The target is an ADP-ribosylglycohydrolase from Sutterella.

Target sequence: MLYGAVIGDVLGSTFEFNNWLKSPEELPIFPPDAHPTDDSVLTCAVADALIASAVRDDVSENTLRVDPVQFQRKVRGALRDWGCAFPKAGYGSRFMRWMLSDTEAPTGSLGNGSAMRASGCAWAAGSLFEALELAALSALPTHNHPEGVAGAQAAVWLIYRLREGADPENLRREWNGLWGQPLGELPQLTVLEASRPIRTDLRCSATLPVAAALVLGSSSYEETVRRAVALGGDCDTIAAIAGAAAEAAWGVPEDLRAKVDALLPIRLIELIRRFESVFAVSAPKRMPA

Starting minibinder sequence: MSEKEKLIELIEKFIKAIENKDEKAVKKAYKELQDFSYEVSLRTSGSQLSLVYYMFNALIGPNVKNFDFSKFKIEQLEYIIRRLRSE

This is the structural model for those sequences.
Amino acid sequence: MLYGAVIGDVLGSTFEFNNWLKSPEELPIFPPDAHPTDDSVLTCAVADALIASAVRDDVSENTLRVDPVQFQRKVRGALRDWGCAFPKAGYGSRFMRWMLSDTEAPTGSLGNGSAMRASGCAWAAGSLFEALELAALSALPTHNHPEGVAGAQAAVWLIYRLREGADPENLRREWNGLWGQPLGELPQLTVLEASRPIRTDLRCSATLPVAAALVLGSSSYEETVRRAVALGGDCDTIAAIAGAAAEAAWGVPEDLRAKVDALLPIRLIELIRRFESVFAVSAPKRMPA
Amino acid sequence: MSEKEKLIELIEKFIKAIENKDEKAVKKAYKELQDFSYEVSLRTSGSQLSLVYYMFNALIGPNVKNFDFSKFKIEQLEYIIRRLRSE
Repeated sequence: MLYGAVIGDVLGSTFEFNNWLKSPEELPIFPPDAHPTDDSVLTCAVADALIASAVRDDVSENTLRVDPVQFQRKVRGALRDWGCAFPKAGYGSRFMRWMLSDTEAPTGSLGNGSAMRASGCAWAAGSLFEALELAALSALPTHNHPEGVAGAQAAVWLIYRLREGADPENLRREWNGLWGQPLGELPQLTVLEASRPIRTDLRCSATLPVAAALVLGSSSYEETVRRAVALGGDCDTIAAIAGAAAEAAWGVPEDLRAKVDALLPIRLIELIRRFESVFAVSAPKRMPA
Repeated sequence: MSEKEKLIELIEKFIKAIENKDEKAVKKAYKELQDFSYEVSLRTSGSQLSLVYYMFNALIGPNVKNFDFSKFKIEQLEYIIRRLRSE
């Protein structure tokens, strides 16, 4: 459920100056200095708030639903508590100042930090409406900008639709109508990959269309995250977002999960397992092909 | 009139246009709601008022662009009104 984002983050965390000079297949998984970054820590923070806000659904007694009022109240504190527990994870300066303060004011950010942390919202939701609501609520403490919120919603939308078994070709056709404003249209992957390294650009509008094109244009979890890292730019976040969606399409290979567990602090592993325990039975079932 | 009351009024106008099956009225009501809810989203933080803009863009906006009356789910719009009234 959360491993898709975490593996992508860890794979992209090693900033060798020549990642983009290698083919995706040549990239090591995982080099000795691979580590979780703020992408993984804040993904766990949002997931922790989702767990803390889970209530029994009165209509479906065996189903847990997130109470959006509780989640809205708790997610701000969770982002700060997890951020302060892992102060060296690599936060942007705006987020760092916000998490060390006690202000309730958001930062107005349009950066991809909203999208990178939101993947748990898709797994905790029982409908697309709930997924998009939770995504917006997870973004608003820091990203009260239309682009920043749309970024989180588009990332969660990809996960939710792929989890339902939606055809990637249909999702490509829908993207421009749904997310073309304010996020931009999907790039042509062959053109994008020929222009490596891509420019480092932390905006949701520079990140989400790239991540979406990668997952919708690939055929496996591993292919998706390798292609993301090989692009350069903000590749750990591109890989975290694309990897979260790729998990919904194909699952995470067990060997990659086992390898990344050896690199994670125990607190992240325990949180991920607790999230899976709480929400595994709430997810809509993917239809078999 | 408060921002909350105006948002509710605009959502109700949008619902009424759908119920009357008047495509021109739906598009006009959507634009009025979009413009006002956007301005509200810039001035508010962490409130249910700021959520109206983002939920309408994500759930309703596509159906206004690719117009089909059967794609509008009025129960979702009424849920948003109830959430606003409970705050």

All structures and binding effects described here are predicted by computation, and none has been measured in a laboratory.

What happens when the binder takes the mutation S47Y? This variant underperforms the starting design in silico. S47, in the binder's third helix, only grazes the target's Q72, whereas tyrosine rests against both Q72 and L140. However, the backbone hydrogen bond from binder G46 to Q72 disappears. Accommodating the ring may disturb the neighboring loop, and the starting design remains the current lead.

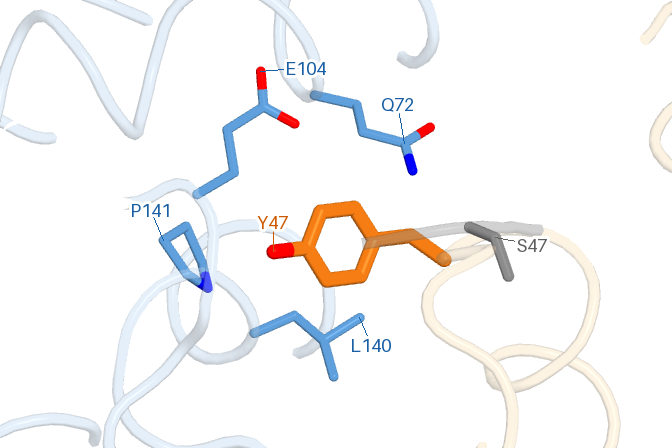
S47Y near target Q72, E104, L140 and P141, with the old side chain in gray, the new one in orange and target residues in blue. The close-ups each come from a single predicted structure, whose polar contacts are dashed; the text goes by what most predictions agree on, which may be fewer bonds.

How does R83G, in the binder's fourth helix, fare? It comes out behind in the prediction. The arginine lies against target P68 and forms a salt bridge with E133, while glycine keeps no lasting hold on the target. Losing the charge pair is a likely cost, and glycine also tends to destabilize helices.

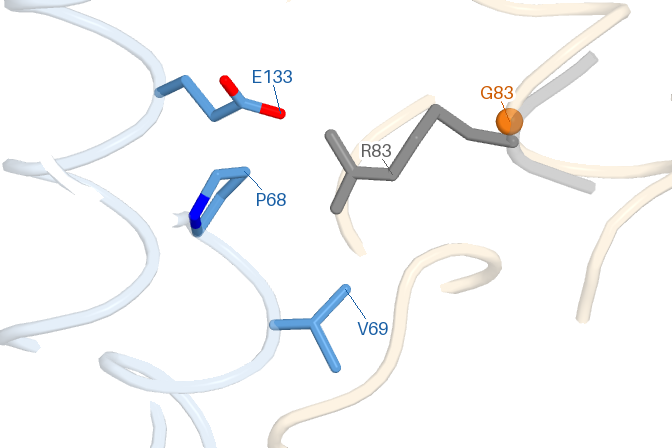
R83G with target P68, V69 and E133.

What does G46Y do in the loop before the binder's third helix? The prediction is essentially unchanged. Glycine's backbone hydrogen bond to target Q72 gives way to tyrosine contacts with Q72 and P141. The gain and the loss may roughly cancel, and the mutation is not kept.

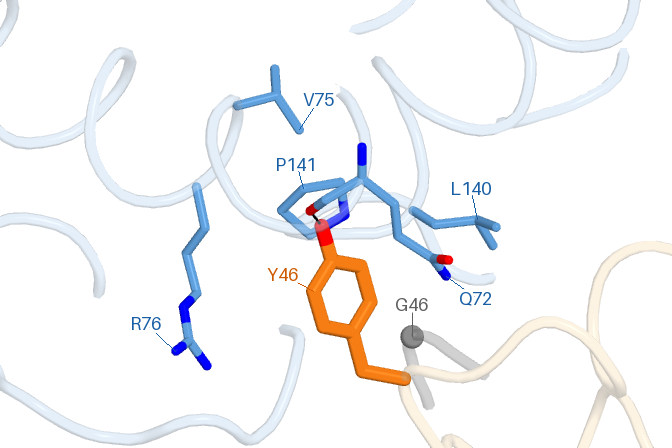
G46Y beside target Q72, V75, R76, L140 and P141.

What about a pair of mutations, Y54P+Q76V? The variant is computed to be about level with the current lead. In the binder's third helix, Y54 covers target P146 and V149, of which proline retains only V149. In the fourth, valine touches target F129 just as glutamine did.

Elsewhere, binder L42 gains contact with target H145 and P146, and binder L51 with L140, while the G46 hydrogen bond and the contact of R83 with target P68 vanish. This redistribution may compensate for the missing ring, but the two mutations cannot be judged separately. Neither is carried forward.

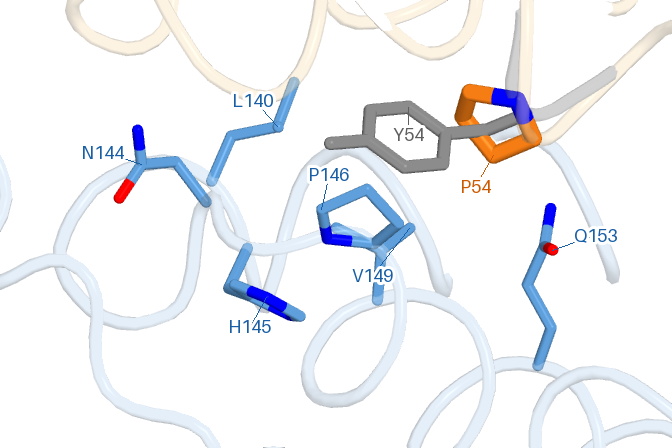
Y54P with target L140, N144, H145, P146, V149 and Q153.

How does the design respond to A58K? It underperforms by a wide margin in silico. A58, in the binder's third helix, sits at the edge of contact with target L132, Q153, L178 and W179. With lysine there, the complex cannot be modelled reliably. A long, charged side chain is probably a poor fit for this largely nonpolar hollow.

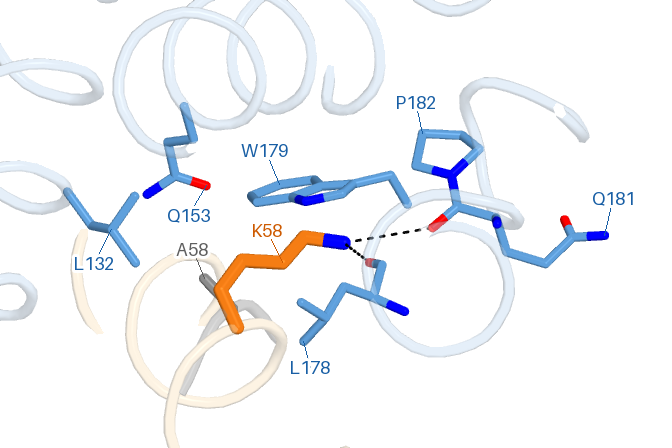
A58K among target L132, Q153, L178, W179, Q181 and P182.

Back in the binder's loop, what is the effect of G46S? It is computed to be favorable, and this variant becomes the current lead. The serine makes no persistent contact with the target, so glycine's hydrogen bond to Q72 is gone. The gains lie elsewhere: binder S47 meets target L140, binder L51 meets E133, and binder Y79 forms a hydrogen bond with E133. A small residue less flexible than glycine may help the nearby helices settle against the target.

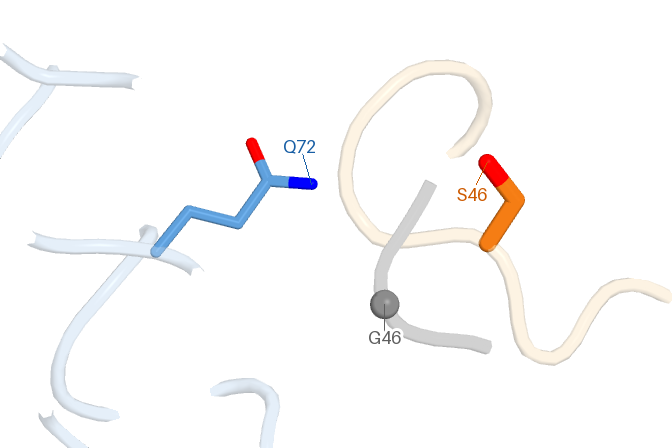
G46S next to target Q72.

Does K65R, in the binder's third helix, make a difference? The variant roughly ties with the current lead in silico. Lysine only brushes target G177, while arginine donates a hydrogen bond to its backbone. Both side chains are long and positive, and may serve similarly at this edge of the interface. The lysine stays.

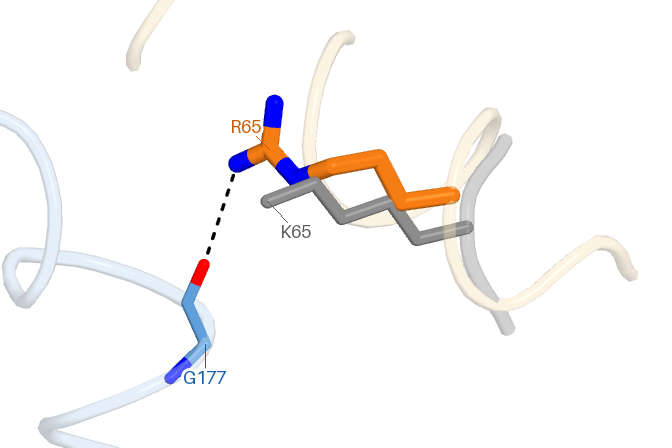
K65R and target G177.

Where does Y54L leave the design? It comes out far behind in the prediction. In the current lead, binder Y54 spans target L140, P146 and V149, and with leucine no dependable binding arrangement emerges. Lost ring coverage is a tempting explanation, yet proline was tolerated here alongside Q76V in the starting design. The contacts do not explain that difference, though being hydrophobic is apparently not enough.

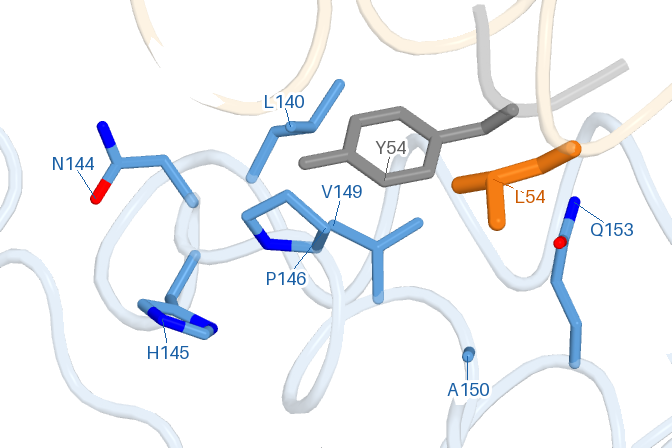
Y54L with target L140, N144, H145, P146, V149, A150 and Q153.

What follows from T44S in the binder's loop? The computed effect is about neutral. Threonine takes part in a backbone hydrogen bond with target N144, which the serine variant lacks, while binder I80 picks up contact with target F129. The loop's bond seems dispensable, but the exchange offers no advantage and is not kept.

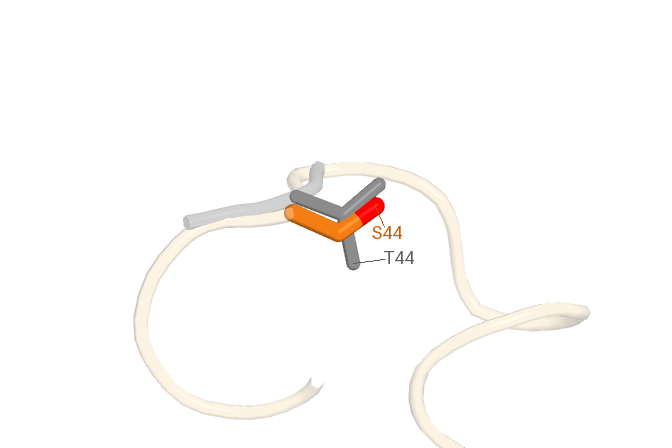
T44S, with no target residue close enough to be drawn.

How does M55N+A58S, a double mutation in the binder's third helix, compare? It is computed to be strongly unfavorable. M55 nestles against target F129, L132 and E133, and A58 borders the hollow by W179. With both replaced, the binder's placement becomes uncertain. Polar groups would plausibly give up water here without finding good partners, although neither mutation can be blamed individually.

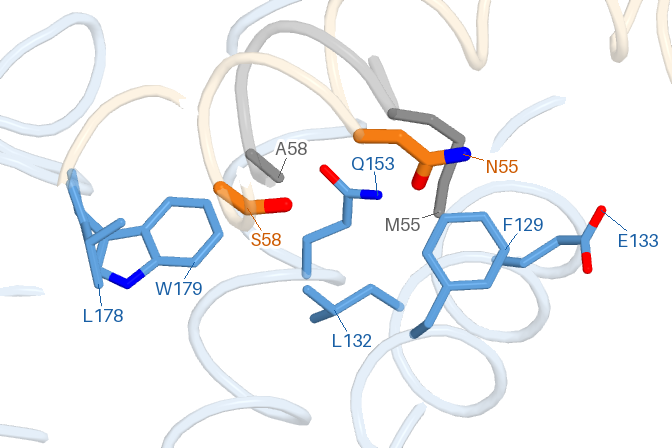
M55N+A58S facing target F129, L132, E133, Q153, L178 and W179.

What does S50Y bring to the same helix? This variant greatly underperforms the current lead in silico. Serine touches target L140, while tyrosine also reaches N144 and V149 and forms a hydrogen bond with the N144 backbone. Binder S47 gains a hydrogen bond to target Q72, and binder I80 meets F129.

Against that, S47 leaves target L140, binder L51 leaves E133, and binder R83 loses the hydrogen bond to Q72 that it makes in the current lead. The bulky ring may pry the helix out of position, a reminder that a residue can gain contacts while the design as a whole suffers.

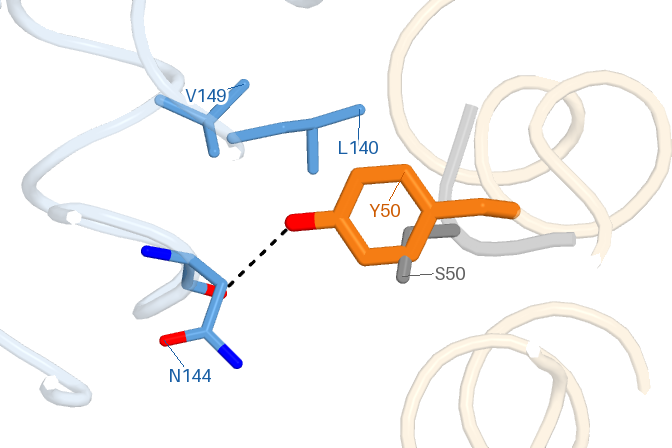
S50Y against target L140, N144 and V149.

And Q48E, near the start of that helix? It comes out ahead in the prediction and joins G46S in the current lead. By this stage binder Q48 only skims target Q72, whereas glutamate forms a hydrogen bond with it, although binder S47 loses touch with L140. A carboxylate is a good acceptor for a glutamine amide, and negative charge generally suits a helix's N-terminal end. Either could contribute.

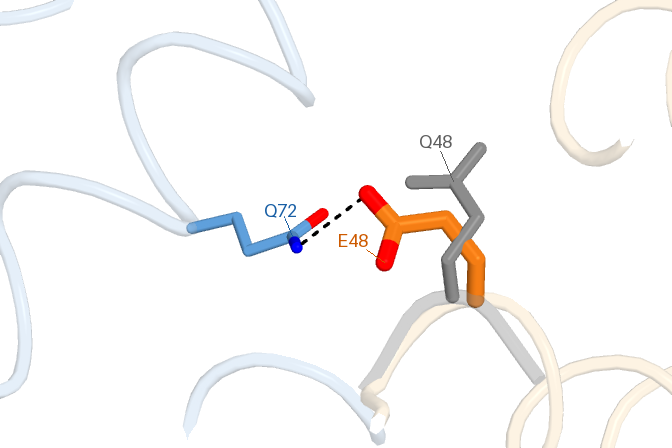
Q48E beside target Q72.

What is the result of K65G? The mutation is computed to be unfavorable. In the current lead, binder K65 now donates a hydrogen bond to the backbone of target G177, which glycine cannot reach. Given that arginine was tolerated, this position seems to favor a long hydrogen bond donor, though glycine may also loosen the helix.

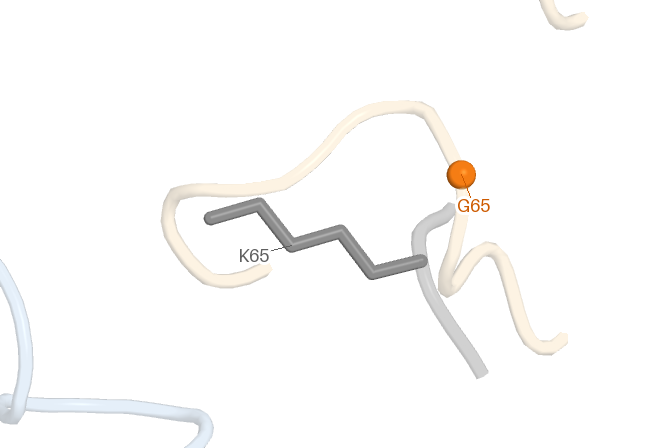
K65G, with the old binder laid onto the new pose and no target residue near enough to be drawn.

Does swapping one isomer for another, L51I, matter? It does, and the variant underperforms in silico. Binder L51 lightly touches target E133 and A136, while isoleucine presses against both and against L137. Binder S47, I80 and R83 also gain contact with target L140, F129 and P68, respectively. But binder Y38 parts from target P146, and binder A58 from W179, which it now contacts in the current lead. Isoleucine branches closer to the backbone and may nudge the binder away from those nonpolar supports.

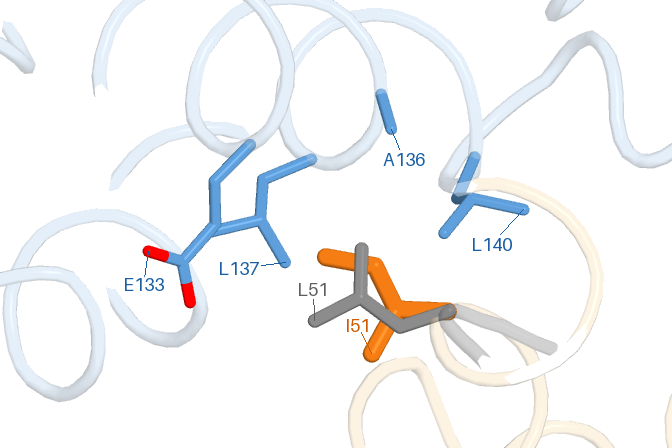
L51I with target E133, A136, L137 and L140.

How do the neighboring mutations A58V+L59A perform? Together they outperform the current lead in silico, and both are carried forward. At binder position 58, alanine contacts only target W179, while valine also reaches L132 and Q153. At 59, leucine lies across target L128, F129 and L132, while alanine keeps just F129. Binder I80 also comes into contact with F129.

Valine plausibly fills the hollow without the charge and length of lysine, and its smaller neighbor may make room for a closer fit. The credit belongs to the pair, since neither mutation is tried alone.

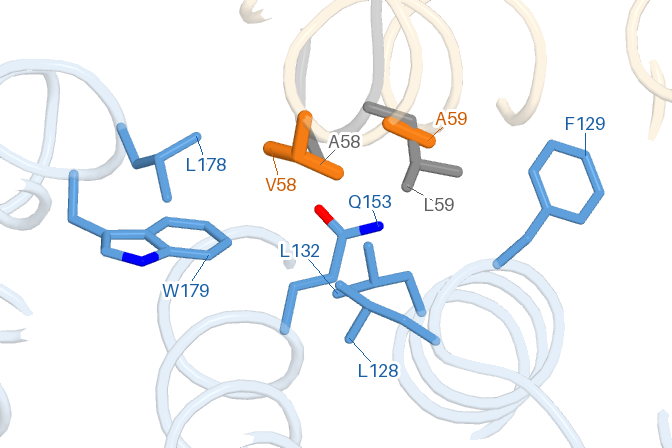
A58V+L59A among target L128, F129, L132, Q153, L178 and W179.

What happens with L51N+R83N? The variant falls far behind in the prediction. Binder L51 rests on target E133 and L137, whereas asparagine forms a hydrogen bond with Q153 instead. Binder R83 touches target V69 and has a hydrogen bond to Q72 and a salt bridge to E133, none of which asparagine retains.

The binder also shifts on the target. Its S47 bonds to the backbone of target N144 and its Y54 reaches A150 and P182, while S47 and E48 let go of Q72 and S50 leaves L140. Removing a nonpolar contact and a charged anchor together probably permits the slide, but their shares cannot be separated.

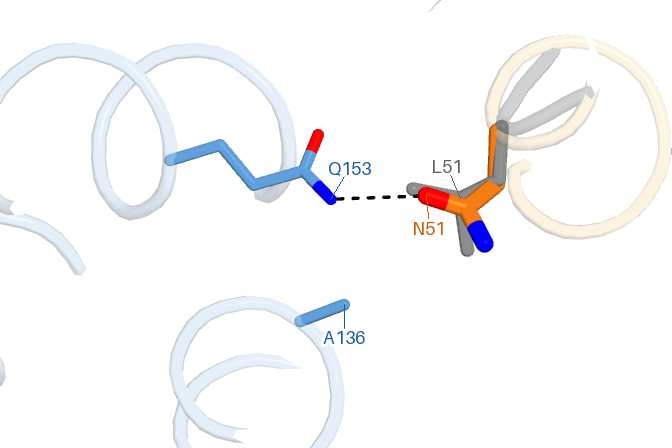
L51N near target A136 and Q153, with the old binder laid onto the new pose.

What about F72T, in the loop before the binder's fourth helix? It is computed to be highly unfavorable. Neither phenylalanine nor threonine stays in contact with the target, so the interface offers no explanation. The aromatic ring may instead support the binder's own fold.

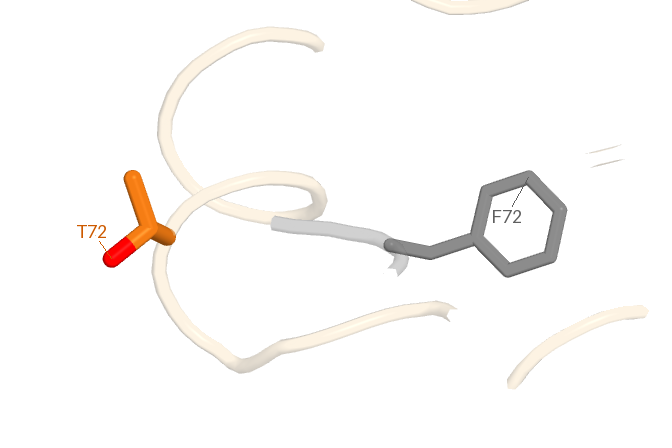
F72T, with the old binder laid onto the new pose and no target residue within drawing range.

The best design overall carries G46S+Q48E+A58V+L59A. It comes out far ahead of the starting design in the prediction, and its interface is modelled with confidence.

Final minibinder sequence: MSEKEKLIELIEKFIKAIENKDEKAVKKAYKELQDFSYEVSLRTSSSELSLVYYMFNVAIGPNVKNFDFSKFKIEQLEYIIRRLRSE

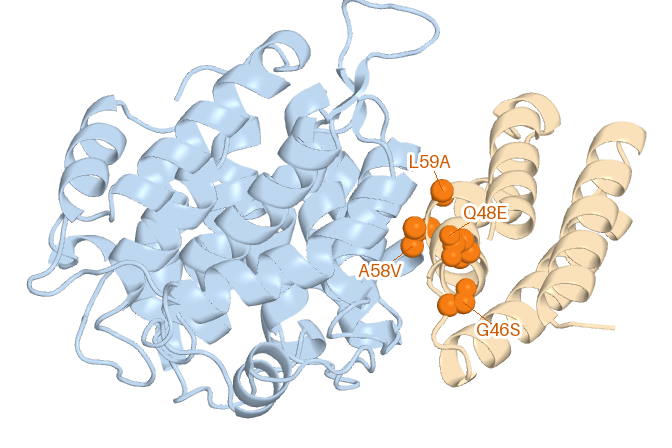
The final complex, with the target in pale blue, the binder in pale orange and the side chains that differ from the start as orange spheres.

For this target, the predictions favor a largely nonpolar face on the binder's third helix. Binder L51 sits against target E133 and L137, M55 against F129, L132 and E133, and P62 against L178. Compact V58 occupies the hollow by target L132, Q153 and W179, paired with a small A59. Binder Y54 covers target P146 and V149, with Y38 and L42 also meeting P146, while binder Q76, Y79 and I80 gather around target F129.

Around that core, the predictions favor well-placed polar partners: binder E48 for target Q72, Y79 for E133, and R83 for both. They also favor serine at binder position 46, lysine or arginine at 65, and keeping the binder's F72. They disfavor tyrosine at 47 or 50, isoleucine at 51, leucine at 54, lysine at 58, glycine at 65 or 83, and the polar pairs M55N+A58S and L51N+R83N.